The surface this binder covers on its target, an M15 family peptidase from Actinomycetota, is made mostly of loops, with a few helical residues alongside.

Target sequence: MRAATSLRLTAVAASAAAACALAPAAMAGYTSGIAQITTAERKAMTPSAWRKGCPVGLDDLRAVRVTHRTFGGGEATGTLVVHEDVAPAVARIFRSLHRDGVPVRKIEPIEKYKGSDFDSIEADNTSAFNCRKATGSGRWSNHAYGTAIDINPIENPWVEPGGVVYHTASRPFVKRTPRPGMAVEGGVLVRAFDREGWKWGGRWSGTKDYQHFSADGG

Starting minibinder, 69 residues: MKKLTRKEREARWYKAQLVKLLKEAGFSAKEPKEYSKLTLEELKRGYHLWSKDGMTAEEAIEKVKEDNQ

This is the structural model for those sequences.
Amino acid sequence: MRAATSLRLTAVAASAAAACALAPAAMAGYTSGIAQITTAERKAMTPSAWRKGCPVGLDDLRAVRVTHRTFGGGEATGTLVVHEDVAPAVARIFRSLHRDGVPVRKIEPIEKYKGSDFDSIEADNTSAFNCRKATGSGRWSNHAYGTAIDINPIENPWVEPGGVVYHTASRPFVKRTPRPGMAVEGGVLVRAFDREGWKWGGRWSGTKDYQHFSADGG
Amino acid sequence: MKKLTRKEREARWYKAQLVKLLKEAGFSAKEPKEYSKLTLEELKRGYHLWSKDGMTAEEAIEKVKEDNQ
């Protein structure tokens, strides 16, 4: 047990190599970016998500690519299409949600669901841009301006008076006892949007839209 | 309680959207009788004529009725 032990202390240089390996891993796991809508994306969005006559043009939209936590303890990447004016705020919000461990099931553009809010919600898809009128209104939705996000819609349902929901999987979430991925008053998810000045549909009188966050409150 | 199929949930959702539009326009909150005669695809078309093509709720339903004749 002589000089061989001393040679193993010089293998501390191998420990330095292990320290170098740790540095790259510590930085892995989160990416984000803001990009123009590509030609391929324009084609995919037309006509189900966007068409001529929508209140904003495709040149005014951005693809915000984010990393998000999943409900299974992993990570995935997703894409939100939003107005250029709010793209930096959206990137900050989702970075905060990832940092604070908020799970998001999936984040896919609405054209993957052929523009169907129903199908997007049934899949528990977090979505943003959709060129459509607001529910119960003749006005364009803030989703049509690229200034609204619906997050974890099964965990954060649209709830009408009397506890009425339209997606069976949402029934356990009518009661707002905190569970992973829920938007609740005072919770981390809602605070991430509040810090950016976004307004939450969970604060509406009458009907509650717990998934819905918008830059101006509509 | 009977568990609704996906198609039944989808039809219920589209009917609810159209009823909400009638309420905004000042009509009764009660589901119009003619909605029970529409298929899921007709309900979806009426909703899309309103939500994406800019028709009023009344125009969208009339267009769907005309196209079915």

All structures here are computed models, and every binding outcome is a prediction drawn from them, not a measurement. Each round mutates the reference, the best design so far, beginning with the starting sequence. Mutations always refer to the binder.

## Round 1

Q: Does E10→V, in helix 1, enhance predicted affinity over the reference?

A: No, it diminishes it. A small hydrophobic side chain replaces an acid, but neither design docks reliably, so contacts cannot explain the drop.

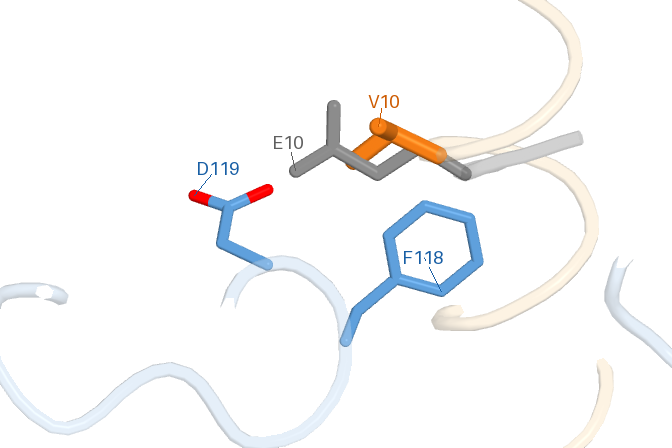
E10→V beside target F118 and D119, with the old side chain gray, the new one orange and target residues blue. Only one of the repeated predictions is pictured each time, with dashes for its possible hydrogen bonds; the description keeps to bonds found in a majority of the models.

## Round 2

Q: Do L21→T in helix 1 and S51→W in helix 3 improve or worsen modelled binding?

A: They worsen it. One position becomes more polar and the other bulkier, but their effects are inseparable, and the binder's placement remains uncertain.

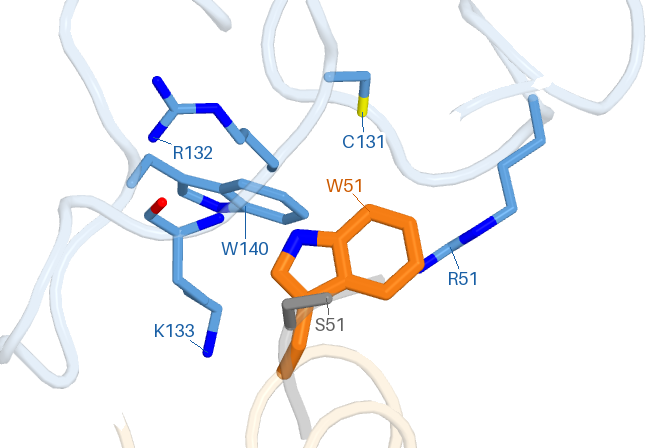
S51→W with target R51, C131, R132, K133 and W140.

## Round 3

Q: After E10→W and K20→A, both in helix 1, how well is the binder expected to bind?

A: Probably less well than before. Two charged side chains become hydrophobic, with no dependable model of the interface to show which matters.

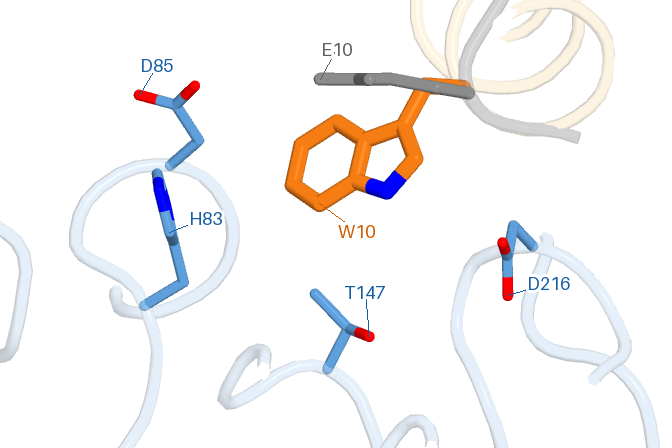
E10→W with target H83, D85, T147 and D216, the old binder overlaid on the new pose.

## Round 4

Q: Does R6→P raise predicted affinity?

A: No, it lowers it. Proline removes a positive charge and restricts the backbone of helix 1, though without a settled pose either explanation is conjecture.

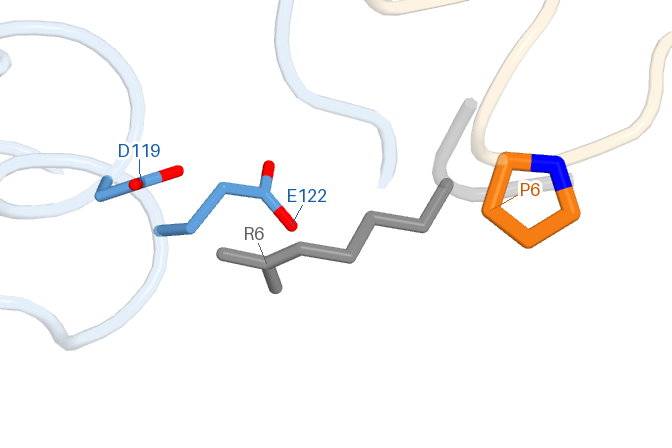
R6→P with target D119 and E122.

## Round 5

Q: Does E10→D help or hurt computed binding?

A: It hurts. Aspartate keeps the charge but is shorter and less suited to helices, a possible cost that the uncertain docking cannot confirm.

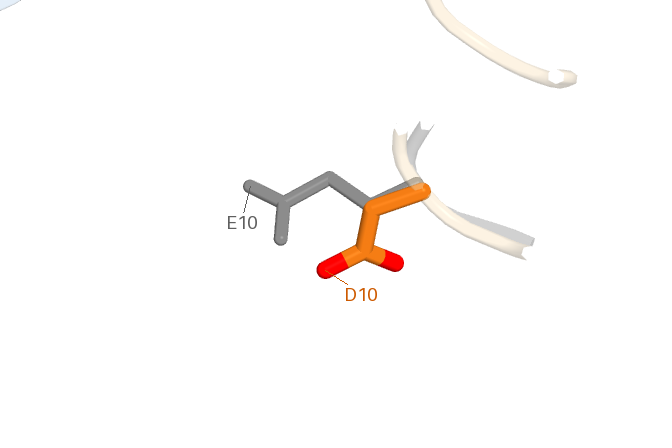
E10→D, the old binder overlaid on the new pose, with no target residue near enough to draw.

## Round 6

Q: How well is the binder predicted to bind after E10→K?

A: Probably less well than the reference. Reversing the charge still leaves it without a convincing position on the target.

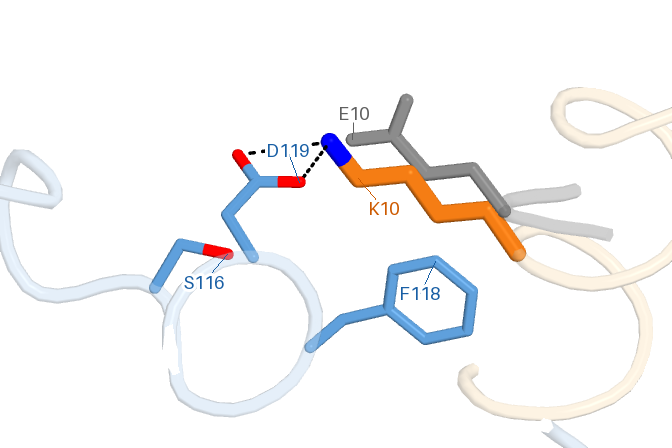
E10→K with target S116, F118 and D119.

## Round 7

Q: Does Y14→F, in helix 1, enhance modelled affinity?

A: No, it diminishes it. The ring loses its hydroxyl, but no trustworthy contacts show why that matters. The starting design remains the reference.

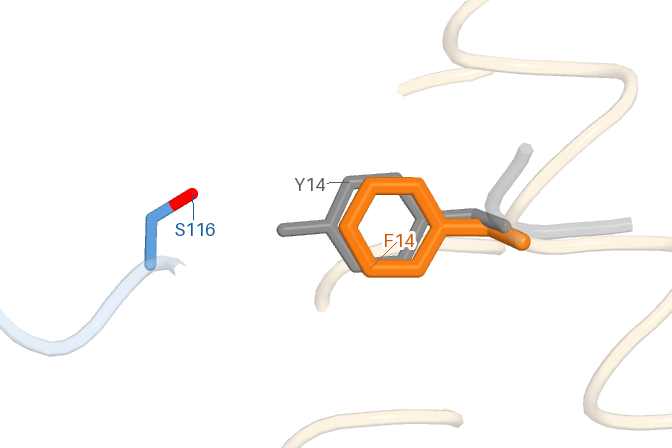
Y14→F with target S116.

## Round 8

Q: Does E24→M, in helix 1, improve or worsen predicted binding?

A: It improves it greatly. The previously unsettled binder now takes a well-defined pose, with M24 resting against target G136. A flexible, uncharged side chain plausibly suits this glycine-rich loop better than a carboxylate, which is costly to shield from water. This variant becomes the reference.

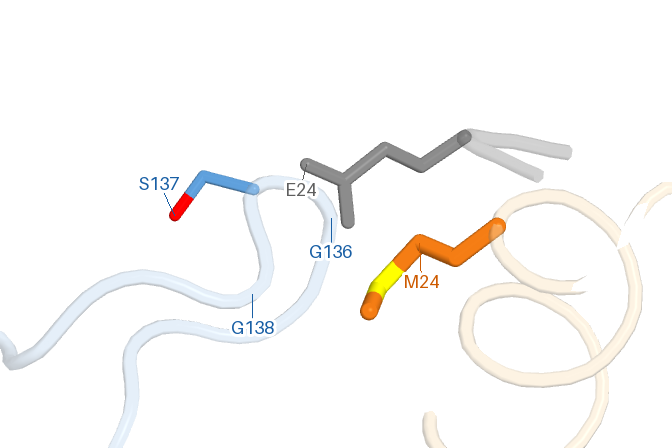
E24→M with target G136, S137 and G138.

## Round 9

Q: After R12→K in helix 1 and S51→E in helix 3, how well is the binder expected to bind?

A: Probably less well than before. K12 still lies against target Y166 but lacks arginine's hydrogen bond to the backbone of target V165. E51 keeps the backbone hydrogen bond with target K133 and meets target R132, yet brings its negative charge near target D117. Binder R9 also leaves target F118, and binder Q17 loses its hydrogen bond to target T135. Either mutation could be responsible, and neither is kept.

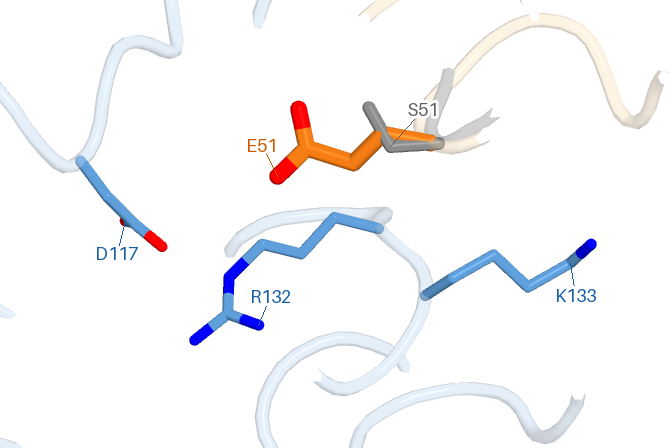
S51→E with target D117, R132 and K133.

## Round 10

Q: Do L21→I in helix 1 and H48→N in helix 3 enhance predicted affinity?

A: Yes, they enhance it. I21 packs against target T135, whereas leucine has no lasting contact; position 48 has none before or after. Binder M24 shifts from target G136 to T135, and binder W50 gains target G138. Isoleucine's branching may fit this loop better, though its effect is not isolated. Both mutations join the reference.

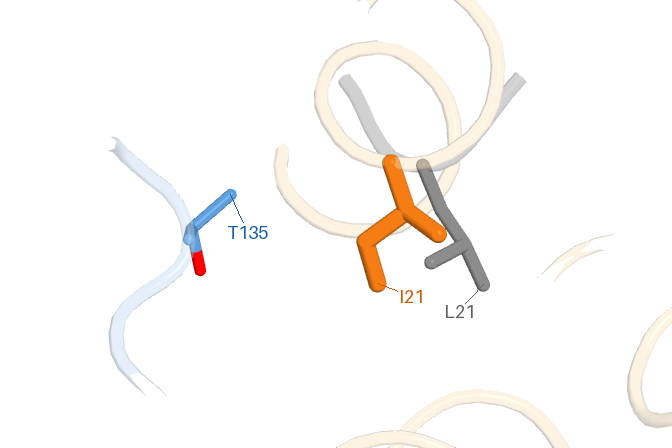
L21→I with target T135.

## Round 11

Q: Does K52→T, in helix 3, strengthen or weaken modelled binding?

A: It weakens it. Lysine hydrogen-bonds to target N130 and the backbones of target S48 and G115. Threonine only leans on target R51, whose salt bridge with binder D53 disappears. The shorter side chain apparently cannot reach lysine's partners, and K52 stays.

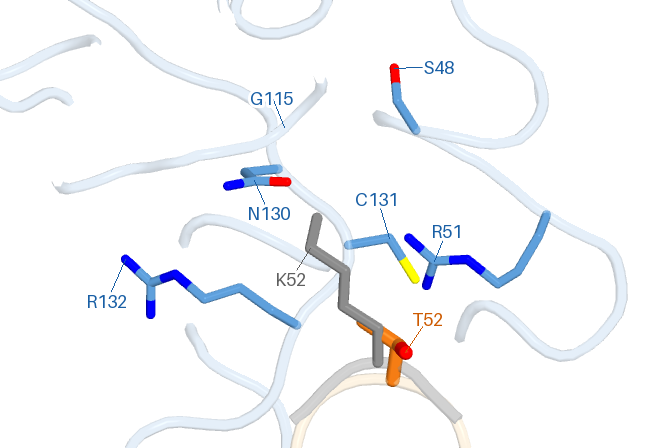
K52→T with target S48, R51, G115 and N130.

## Round 12

Q: With R6→N and E10→I in helix 1, how is binding expected to change?

A: It probably becomes far weaker. In the reference, R6 forms salt bridges with target D119 and E122, while E10 lies against target F118 despite the like charge of nearby D119. The variant no longer docks reliably. Losing the salt bridges is a plausible cause, but E10→I may contribute. Both mutations are dropped.

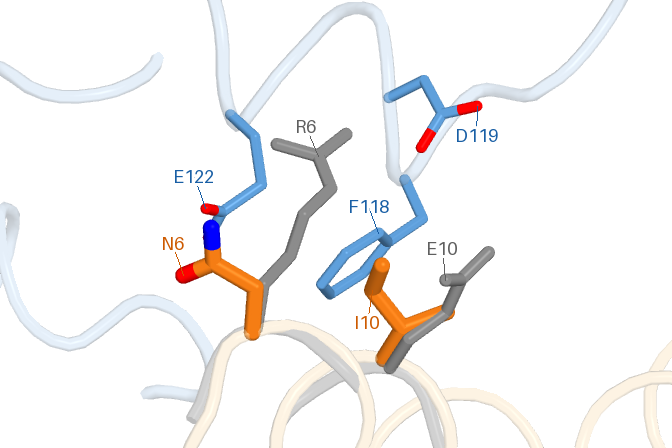
R6→N and E10→I with target F118, D119 and E122, the variant overlaid on the earlier pose.

## Round 13

Q: Do P32→V and Y35→A, in helix 2, increase computed affinity?

A: Yes, they increase it. Neither position steadily touches the target before or after. Elsewhere, binder K52 gains packing against target G115, while binder M24 loses target T135. These contacts do not readily explain the gain, which may come through the binder's fold. Both mutations carry forward.

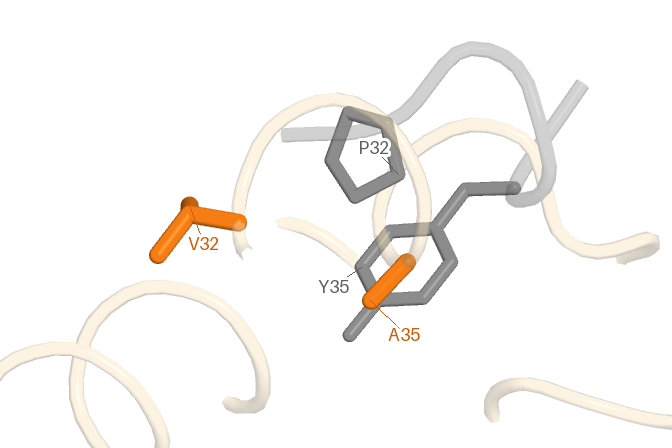
P32→V and Y35→A, the old binder overlaid on the new pose, with no target residue near enough to draw.

## Round 14

Q: Do M1→V, in the N-terminal loop, and I21→T improve or worsen predicted binding?

A: They worsen it. V1 packs against target R171, which methionine only grazes, but T21 merely brushes target T135 and G136, giving up isoleucine's packing on T135. Binder K20 and M24 gain target T135 and G136, respectively, while binder W50 and K52 lose packing on target G138 and G115. Threonine at 21 also accompanies the drop in round 2, suggesting a hydrophobic preference, though neither round isolates it. The reference stands.

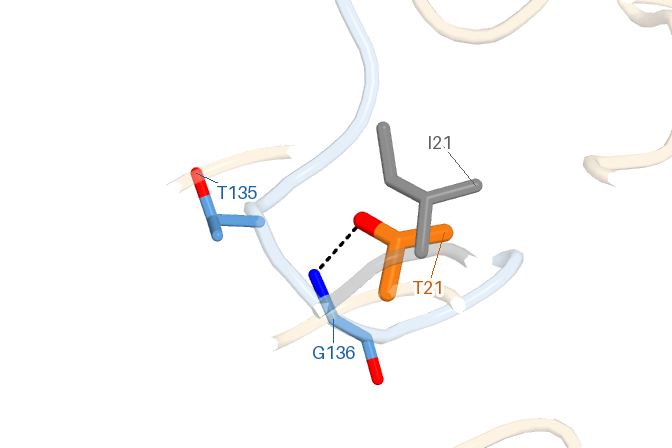
I21→T with target T135 and G136.

## Round 15

Q: After M24→N in helix 1 and D53→W in helix 3, how well is the binder expected to bind?

A: Probably about as well as before. Position 24 trades packing on target S137 and G138 for a hydrogen bond to the G136 backbone. Position 53 trades its salt bridge with target R51 for packing on target P47 and R51, and binder K20 gains target T135. These exchanges may each be neutral or may cancel. The reference is unchanged.

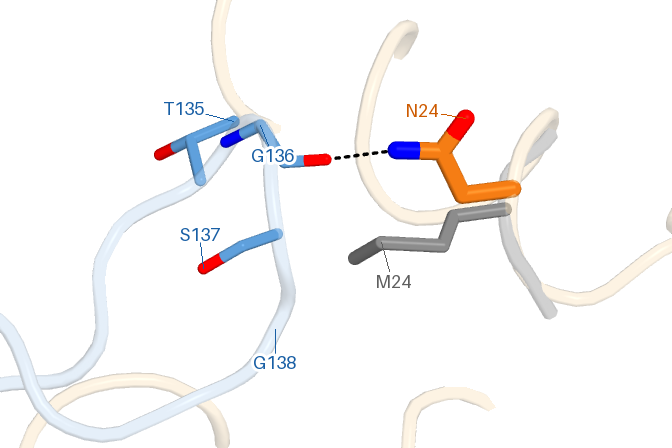
M24→N with target T135, G136, S137 and G138.

## Round 16

Q: Do R12→N in helix 1 and E58→K in helix 4 enhance predicted affinity?

A: No, it is comparable. N12 loses the hydrogen bond to target V165 and only skims target Y166, while position 58 has no stable target contact either way. Binder K20 again gains target T135. R12's contacts seem dispensable here, unless E58→K compensates. Neither mutation is kept.

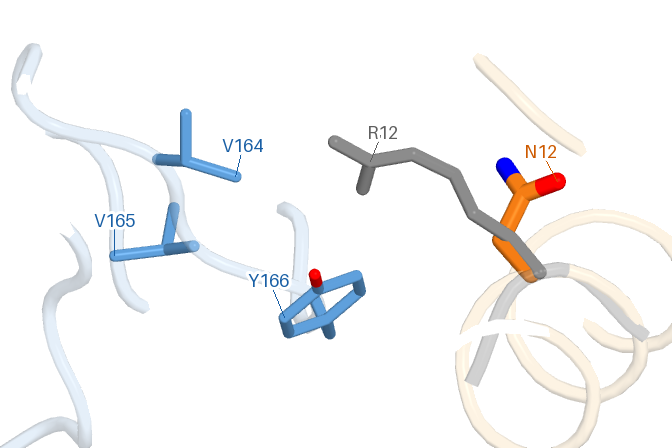
R12→N with target V164, V165 and Y166.

## What this target wants

The best design carries L21→I, E24→M, P32→V, Y35→A and H48→N, and is predicted to bind far better than the start.

Final sequence: MKKLTRKEREARWYKAQLVKILKMAGFSAKEVKEASKLTLEELKRGYNLWSKDGMTAEEAIEKVKEDNQ

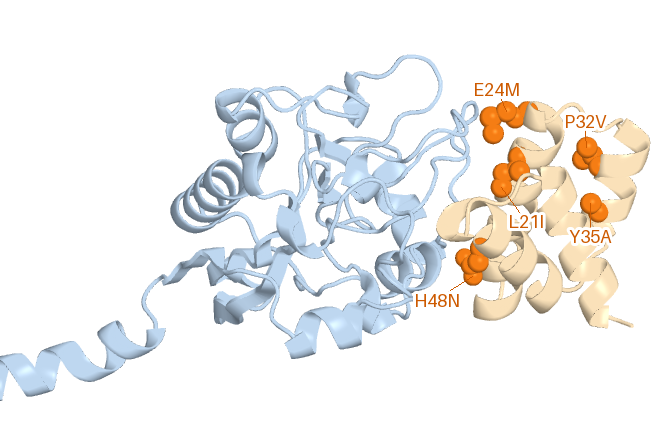
The final complex, target pale blue and binder pale orange, with side chains that differ from the start as orange spheres.

The predictions favor an interface carried by binder helices 1 and 3. On helix 1, arginines meet the target's acids: R6 pairs with D119 and E122, and R9 with E122. The target's aromatic rings offer packing, F118 to binder R9, E10 and W13, and Y166 to binder R12, W13 and A16. Binder K20 pairs with target E160.

Along the target loop from K133 to G138, the models favor uncharged binder side chains: hydrogen-bonding Q17 and hydrophobic I21, M24 and W50. Position 24 gives the clearest gain, and since asparagine is tolerated there alongside D53→W, removing the acid may be what counts. On helix 3, S51 bonds backbone to backbone with target K133, long K52 donates hydrogen bonds to target S48, G115 and N130, and D53 pairs with target R51.

The predictions argue against glutamate at 24, threonine at 52, and replacing R6 or E10, although most evidence on the latter two comes from poorly defined complexes. More tentatively, they disfavor threonine at 21 and an acid at 51, next to target D117.